# Side-chain replacements in a minibinder against a Simiduia isochorismatase hydrolase

A leucine set between two lysines in a surface loop is the most distinctive residue of this site on an isochorismatase hydrolase from Simiduia. The binder was a 64-residue miniprotein.

Target sequence: MAVNWIQAALVIIDVQKAIDADYWHKQGARNNPEAEQVIARLLEYWRSRHWPIVHVRHSSHSPESAYHARSPGFAFKLKVQTGVKELVVTKRENSGFVNTSLHAELKQLRCDKLVICGVTTNHSVDATVRHARALGYAVRLVTDGCAAFPLALPSGDMVSAQQVHDIFCANLACEYAELVTSDQLMA

Starting binder: RDLDENDPNSPYYIEFDPDDPYIQLMRDAYEAVGGTDPDELRRLLLAYDDLSVDETYRAIRALR

Computed backbone of the complex, before any changes:
Amino acid sequence: MAVNWIQAALVIIDVQKAIDADYWHKQGARNNPEAEQVIARLLEYWRSRHWPIVHVRHSSHSPESAYHARSPGFAFKLKVQTGVKELVVTKRENSGFVNTSLHAELKQLRCDKLVICGVTTNHSVDATVRHARALGYAVRLVTDGCAAFPLALPSGDMVSAQQVHDIFCANLACEYAELVTSDQLMA
Amino acid sequence: RDLDENDPNSPYYIEFDPDDPYIQLMRDAYEAVGGTDPDELRRLLLAYDDLSVDETYRAIRALR
Repeated sequence: MAVNWIQAALVIIDVQKAIDADYWHKQGARNNPEAEQVIARLLEYWRSRHWPIVHVRHSSHSPESAYHARSPGFAFKLKVQTGVKELVVTKRENSGFVNTSLHAELKQLRCDKLVICGVTTNHSVDATVRHARALGYAVRLVTDGCAAFPLALPSGDMVSAQQVHDIFCANLACEYAELVTSDQLMA
Repeated sequence: RDLDENDPNSPYYIEFDPDDPYIQLMRDAYEAVGGTDPDELRRLLLAYDDLSVDETYRAIRALR
């Protein structure tokens, strides 16, 4: 019998103005430049069905960070603005579950299935997916709704944004999440 | 491309929070160059949503 994903919670990670800051671009452009547009379409899909939506927002400890609460970068990107009945969870660590109300909120909603998207694939998205699985949630990771940036290896060799994204998605698919596209979810 | 975000009847239409520090920063920049049209500011900010805060600020300051 197929697993029922009706009323799964959409969890959007860290899609704030800060992700466009120079700090993130240092080693090149991200992959999936349309990820926020994908997330906007998912929001419309979820809203029309009245399914649960959670916006996770990062509040950096570092006062120089564009993600710091006093920075204009702390604002959600305009394409992914919150709706009135949607939850906002503010985190200070990579996992959206650490020192937040996220788990309690999802339990109150009786959600055991999460559809996760946002930025970056290899930081807060990765940490949150792994943590959700450890807590017993079933997870779908929306691959076209996530993005990563290029990384330098310890050798100095560069790994492209797309390769970073693909490797972390592949690792998560082993034990933590089902990989899906937005088209597959909305089919 | 972004026309749906500007249509009040579109599900992508976004009401701006006038008290949001990001919105206030960009309104101040727009007014500093003689801007007076809130619908123009809205269209600009949506068009620039993929730019950094600094890039958006500079783009608005360069309008005049």

All structures and outcomes here come from a structure prediction model rather than from measurement, so real binding may differ.

In the starting model, that leucine, target L78, lay against binder I14, F16, L46 and D49. Binder D49 and D50 formed salt bridges with nearby target lysines, while binder Y22, L25 and V53 gathered around target P72.

## 1. Y12F/L45I

Y12F/L45I ranked worse than the starting design and was dropped. In the binder's opening loop, Y12 had only grazed target A40, R41 and E44, whereas F12 rested on E44. Position 45, in helix 2, skimmed target L78 with either side chain. These contacts do not explain the decline, although a beta-branched isoleucine may suit a helix less well than leucine.

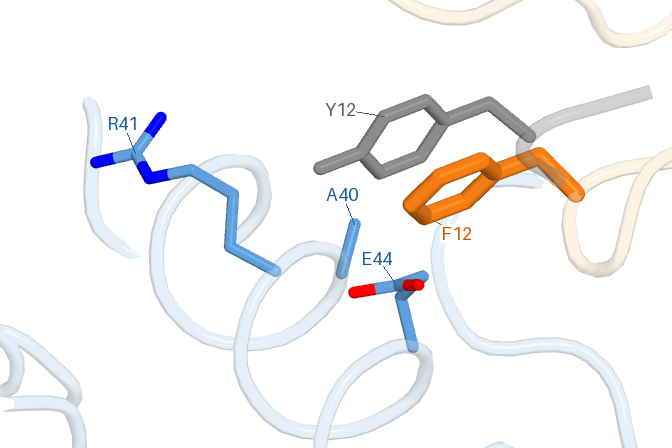
Y12F beside target A40, R41 and E44, with the old side chain in gray, the new one in orange and target residues in blue. Dashes in these pictures mark polar contacts in a single prediction; a bond that most other predictions lack is treated as absent in the text.

## 2. R1M/E5F

R1M/E5F was predicted to boost binding and became the best design so far. Both positions lay in the opening loop. R1 had made no lasting contact, while M1 brushed target Q37 and R41. E5 had just reached target K79, whereas F5 settled against both A40 and K79. Binder S52 eased away from target D20.

An aromatic ring can cover an alanine methyl and the hydrocarbon stem of a lysine, a plausible source of the gain, but neither replacement was tested alone.

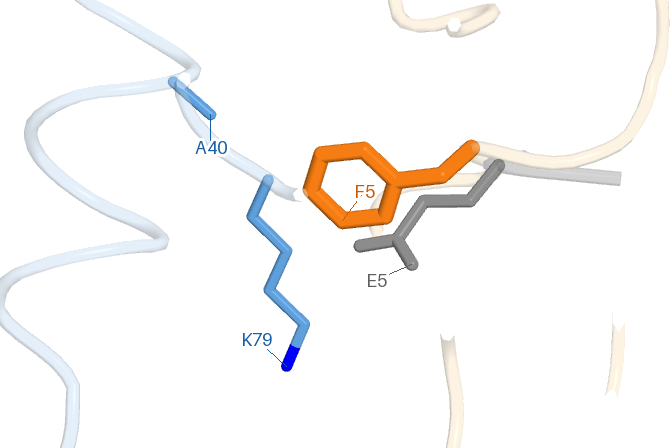
E5F with target A40 and K79.

## 3. L3Y/S52T

With L3Y/S52T, predicted binding was much weaker than for the R1M/E5F design. Loop residue L3 had spanned target Q37 and R41, and tyrosine kept only R41. Just before helix 3, T52 remained as peripheral as serine, near target D20 and A21, while binder V53 gained contact with target K17. The larger ring may have fitted the target helix poorly, though the threonine could also be responsible.

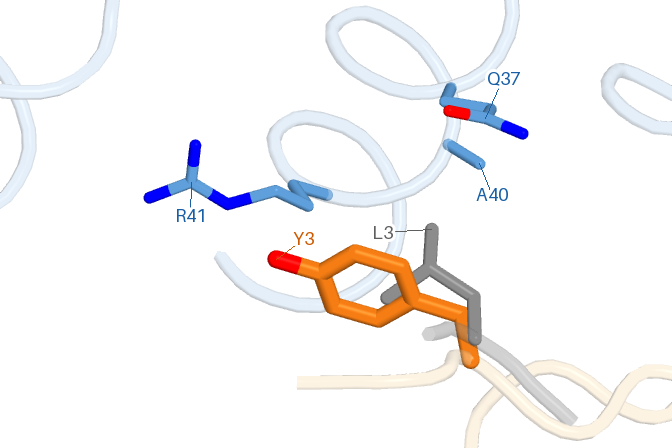
L3Y with target Q37, A40 and R41.

## 4. Y12F

Y12F alone left predicted binding about the same and was not kept. In the best design so far, Y12 lay against target A40, R41 and E44, and phenylalanine did likewise, so the hydroxyl seemed dispensable. That casts suspicion on L45I in variant 1, although the binder's N-terminus had changed in between.

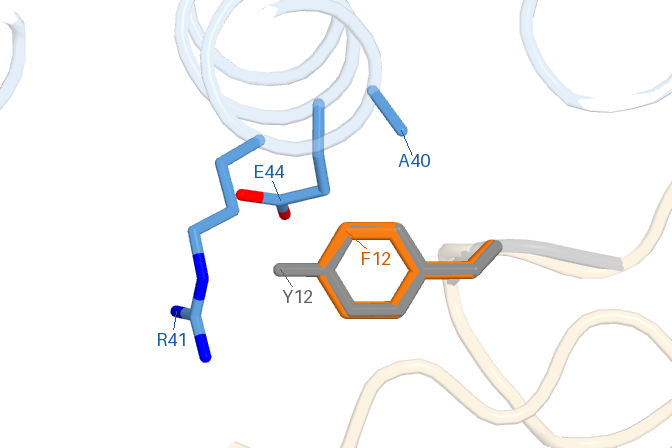
Y12F with target A40, R41 and E44.

## 5. F5I/Y22L

The F5I/Y22L variant was expected to be a weaker binder. I5 left the phenylalanine's place on target A40 and K79 and made only glancing contacts. In helix 1, Y22 had touched target K17, A75 and L78, while leucine met P72 and A75.

The binder shifted, with its L3 and P11 losing their partners and its P21 meeting target R70 and P72. Smaller side chains may have failed to fill the space of the rings, but their effects cannot be separated.

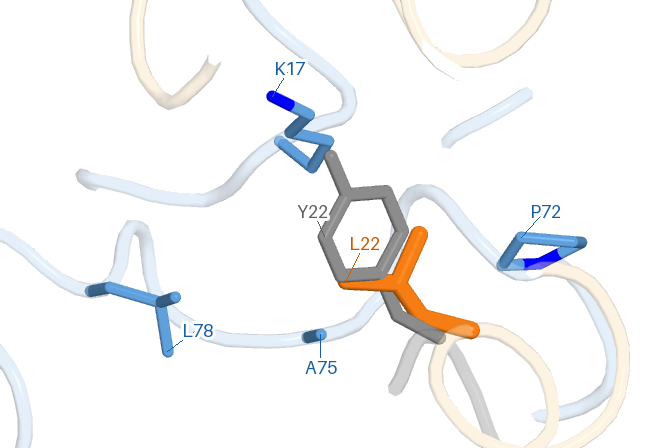
Y22L with target K17, P72, A75 and L78.

## 6. D49G

D49G was expected to hurt. In the loop after helix 2, D49 had formed a salt bridge and a backbone hydrogen bond with target K17, and had hydrogen-bonded to the backbone of target L78 and K79. Glycine retained only faint contact with K17 and L78. The binder moved, pulling its L3 and F5 off target Q37, R41 and A40.

A carboxylate is well suited to accepting hydrogen bonds from a loop's exposed amides, so this aspartate probably helped fix the binder's position.

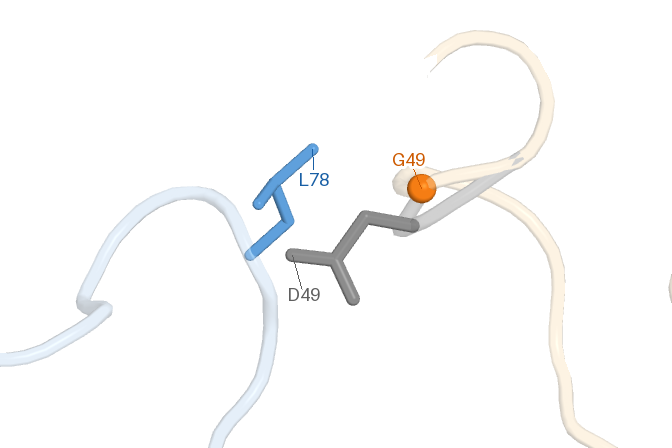
D49G near target L78, with the old binder laid onto the new pose.

## 7. P11N/D50K

P11N/D50K ranked about level with the best design so far and was not adopted. Loop residue N11 kept the proline's contact with target E44 and added a hydrogen bond to it. D50, also in a loop, had paired with target K77 and K79 while sitting near the acidic D20 and E36. K50 instead paired with target E36 and bonded to the P33 backbone, but approached the positive R30.

Binder D49 also switched its salt bridge from target K17 to K77. On this patch of mixed charge, gains and losses may have cancelled.

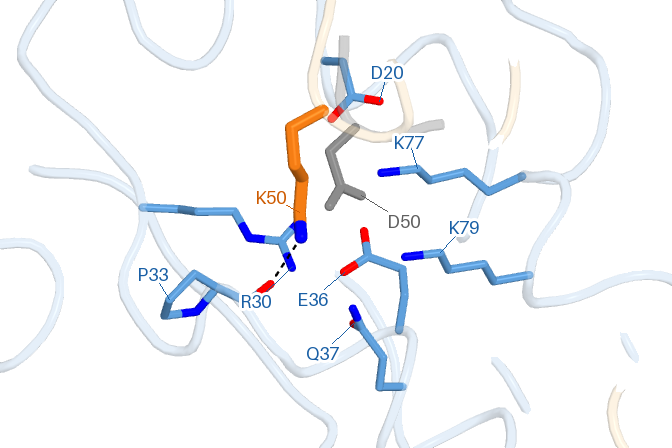
D50K among target D20, R30, P33, E36, K77 and K79.

## 8. Y22Q/D49V

Y22Q/D49V ranked far worse. The model could not place this binder reliably, so no new contacts can be described. The replacements removed both the ring that had lain on target K17, A75 and L78 and the carboxylate that had engaged K17 and the target loop. Losing both at once may have left too little to hold the binder in place.

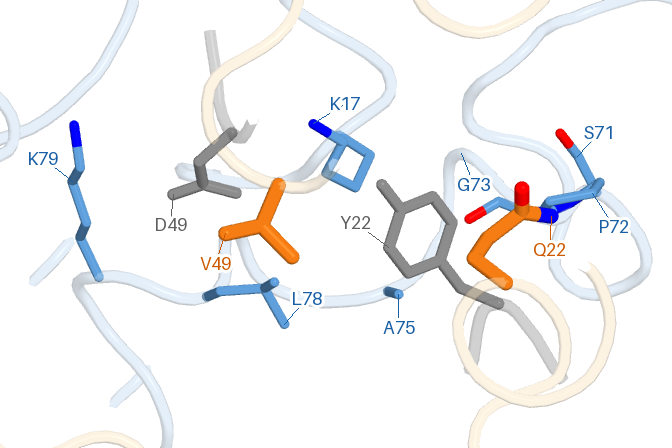
D49V and Y22Q laid onto the earlier design's pose, near target K17, P72, A75, L78 and K79.

## 9. Y12W/Y22M

Y12W/Y22M was predicted to diminish binding. W12 stayed on target A40 and E44 and hydrogen-bonded to the A40 backbone, but gave up R41. M22 kept target L78 and exchanged K17 and A75 for P72. Either change could have been costly, and the new hydrogen bond apparently did not compensate.

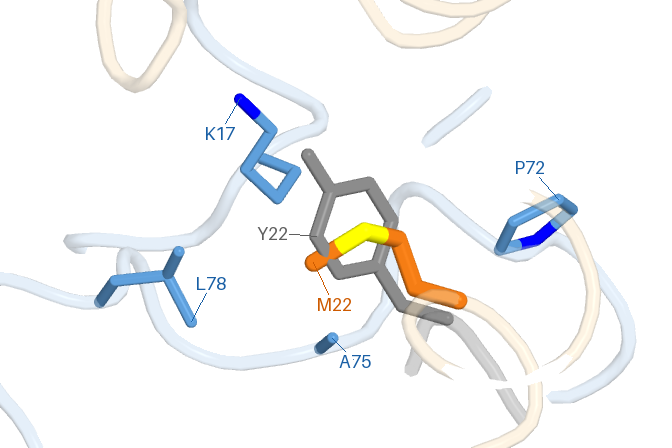
Y22M with target K17, P72, A75 and L78.

## 10. F16Y

Predicted binding was far weaker with F16Y. In the loop before helix 1, F16 had leaned on target L78, but tyrosine found no stable partner. Binder L3 also lost target Q37 and R41, and binder F5 lost A40. The only chemical addition was a hydroxyl, which may have been hard to accommodate in a nonpolar cluster without a hydrogen-bonding partner.

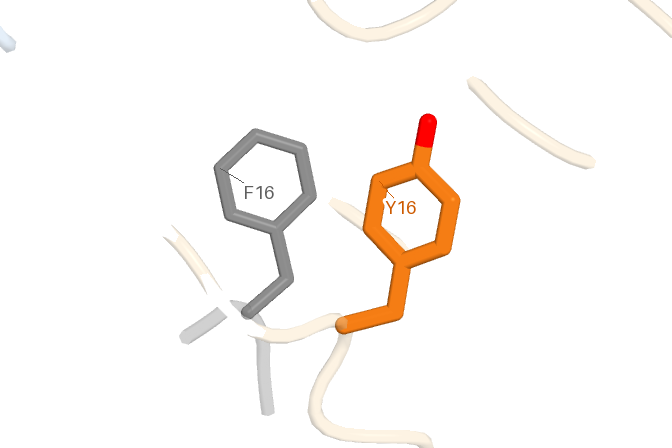
F16Y, with the old binder laid onto the new pose and no target residue close enough to draw.

## 11. Y12W

On its own, Y12W ranked worse. Tryptophan hydrogen-bonded to target E44 and touched A40 and L43, but again lost the tyrosine's contact with R41. Nearby, binder L3, F5 and P11 parted from target Q37, A40 and E44, respectively. Since phenylalanine had been tolerated in the same background, the bulkier indole probably disturbed the fit of the surrounding loop.

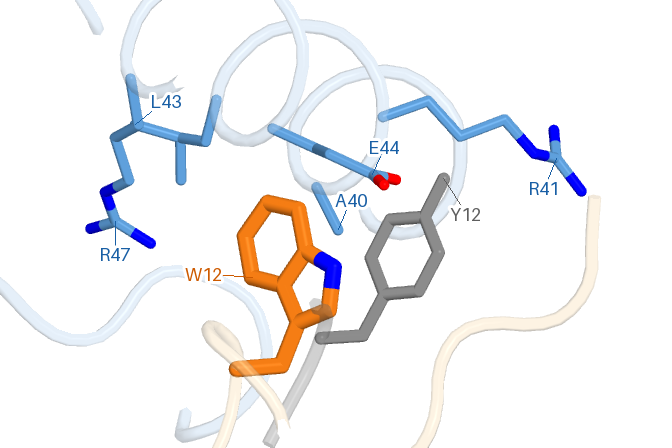
Y12W with target A40, R41, L43, E44 and R47.

## 12. L51Q

L51Q was expected to help, and it joined R1M/E5F in the best design so far. This position, in the loop between helices 2 and 3, hydrogen-bonded to target K17 through its backbone both before and after. The gains appeared next door, where binder Y48 added a backbone hydrogen bond to K17 and binder V53 closed against that lysine. Glutamine may have acted indirectly, favoring a loop shape that wrapped K17 more fully.

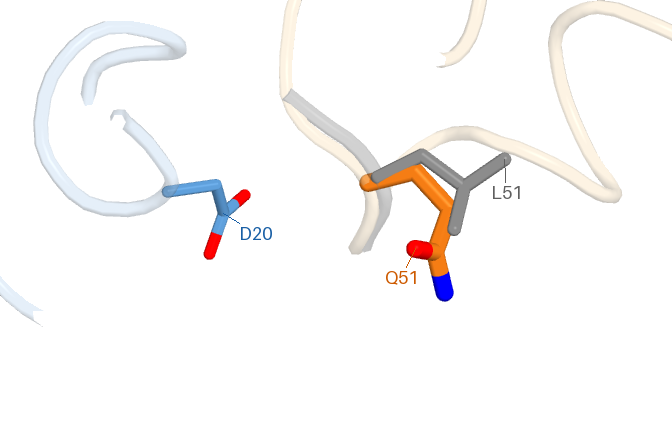
L51Q near target D20.

## 13. I14L

I14L made little difference to predicted binding relative to the R1M/E5F/L51Q design, so isoleucine stayed. Loop residue I14 had touched target L78 and Q81, whereas leucine held no consistent contact, and binder L46 lost L78 too. The contacts do not explain why these losses were tolerated.

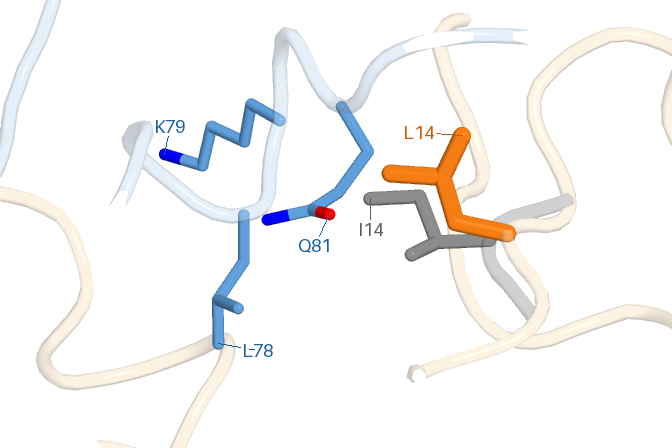
I14L with target L78, K79 and Q81.

## 14. I14G

The I14G variant was expected to be a much weaker binder. Glycine lost target L78 and scarcely reached Q81, while binder L3 and F5 came away from target Q37, R41 and A40.

Leucine had also lost direct contacts at this position without a penalty, so those alone are an unlikely cause. More plausibly, a hydrophobic side chain here supported the binder's long opening loop, and glycine left it too flexible.

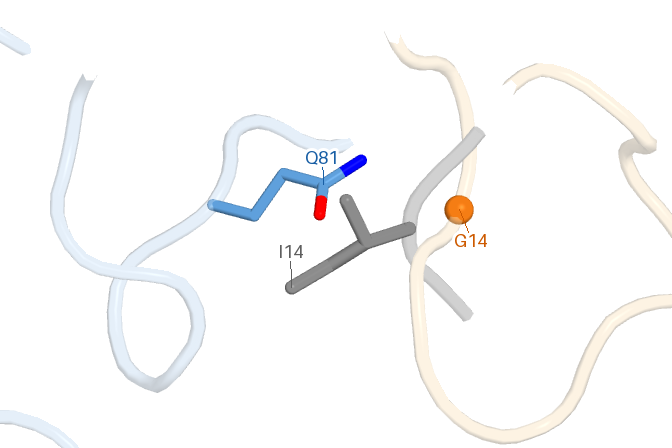
I14G near target Q81, with the old binder laid onto the new pose.

## 15. F16P

Predicted binding was stronger with F16P, which was carried forward. Proline preserved the phenylalanine's contact with target L78, and binder D17 gained a backbone hydrogen bond to target Q81 as binder I14 let go of that residue. The salt bridge of binder D49 moved from target K17 to K79.

Proline offers a compact nonpolar surface, unlike the tyrosine tried earlier, and it restricts the backbone. It may therefore have held the loop in a shape suited to Q81.

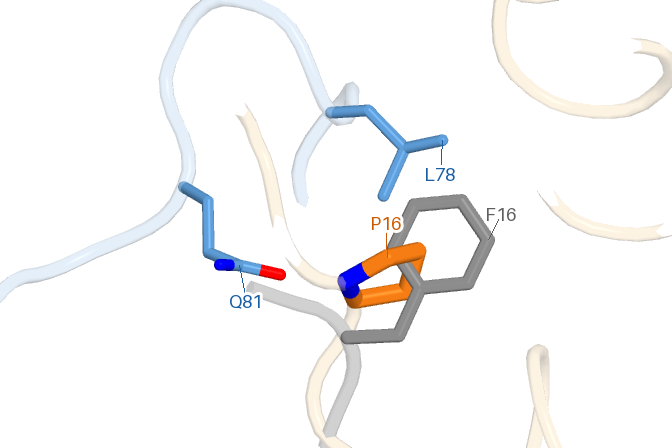
F16P with target L78 and Q81.

## 16. I14V

I14V ranked about the same as the best design so far, now carrying P16, and was not retained. Valine touched target L78 as isoleucine had, although binder D17 lost its bond to target Q81 and binder D49 lost its salt bridge to K79. Together with the leucine and glycine results, this suggested that position 14 needed some aliphatic bulk but no exact shape.

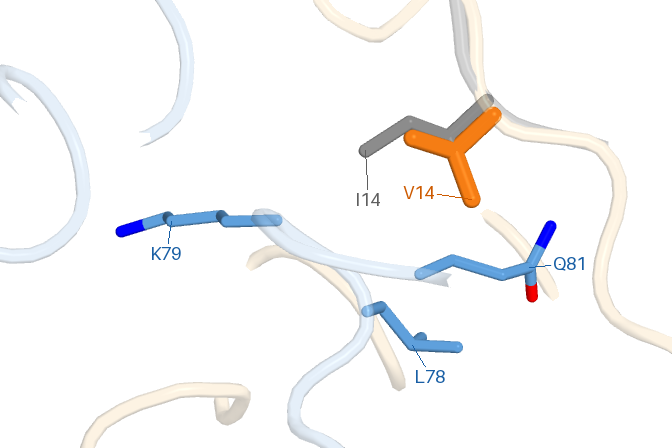
I14V with target L78, K79 and Q81.

## 17. L46R

L46R was predicted to diminish binding sharply. From helix 2, L46 had pressed against target L78, which arginine hardly reached. The binder repositioned, its M1 losing target R41 and its L3 losing Q37 and R41. A long, positive side chain was probably a poor match for a leucine flanked by lysines, and it may also have disrupted the binder's own packing.

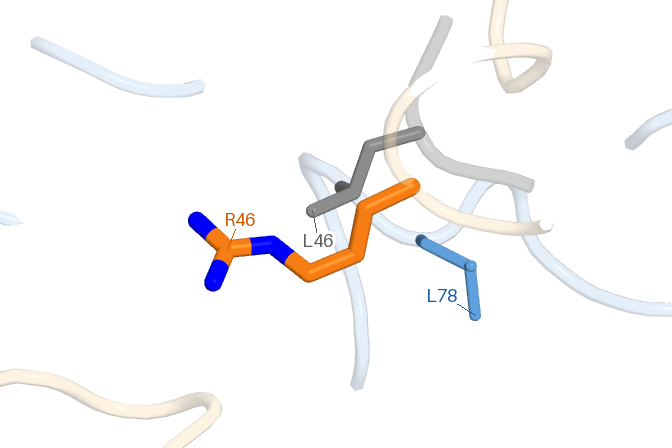
L46R near target L78.

## The final design and what the target favors

The best design overall came from variant 15. It carried R1M/E5F/F16P/L51Q and ranked far better than the start, with a confidently predicted interface.

Final binder: MDLDFNDPNSPYYIEPDPDDPYIQLMRDAYEAVGGTDPDELRRLLLAYDDQSVDETYRAIRALR

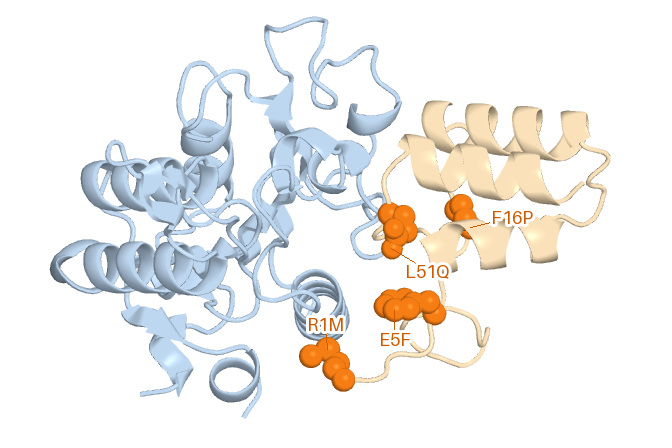
The whole final complex, with the target in pale blue, the binder in pale orange and side chains that differ from the start as orange spheres.

The predictions favored nonpolar side chains around target L78: an aliphatic residue at binder position 14, proline at 16 and leucine at 46. Beside them, they favored aspartate at binder position 49, bonding to the backbone of target L78 and K79, and glutamine at 51, in a stretch whose backbone engaged target K17. Binder Y22 covered target K17, P72 and A75, and every variant replacing it ranked worse, though always alongside another replacement.

Along the target helix from Q37 to E44, the preferred arrangement was hydrophobic, with binder M1, L3 and F5, plus tyrosine or phenylalanine at 12.

The predictions argued against glycine at binder positions 14 and 49, tyrosine at 16, tryptophan at 12 and arginine at 46. Each of these also loosened N-terminal contacts with that helix, suggesting that this target favors a binder able to hold both the helix and the L78 loop at once.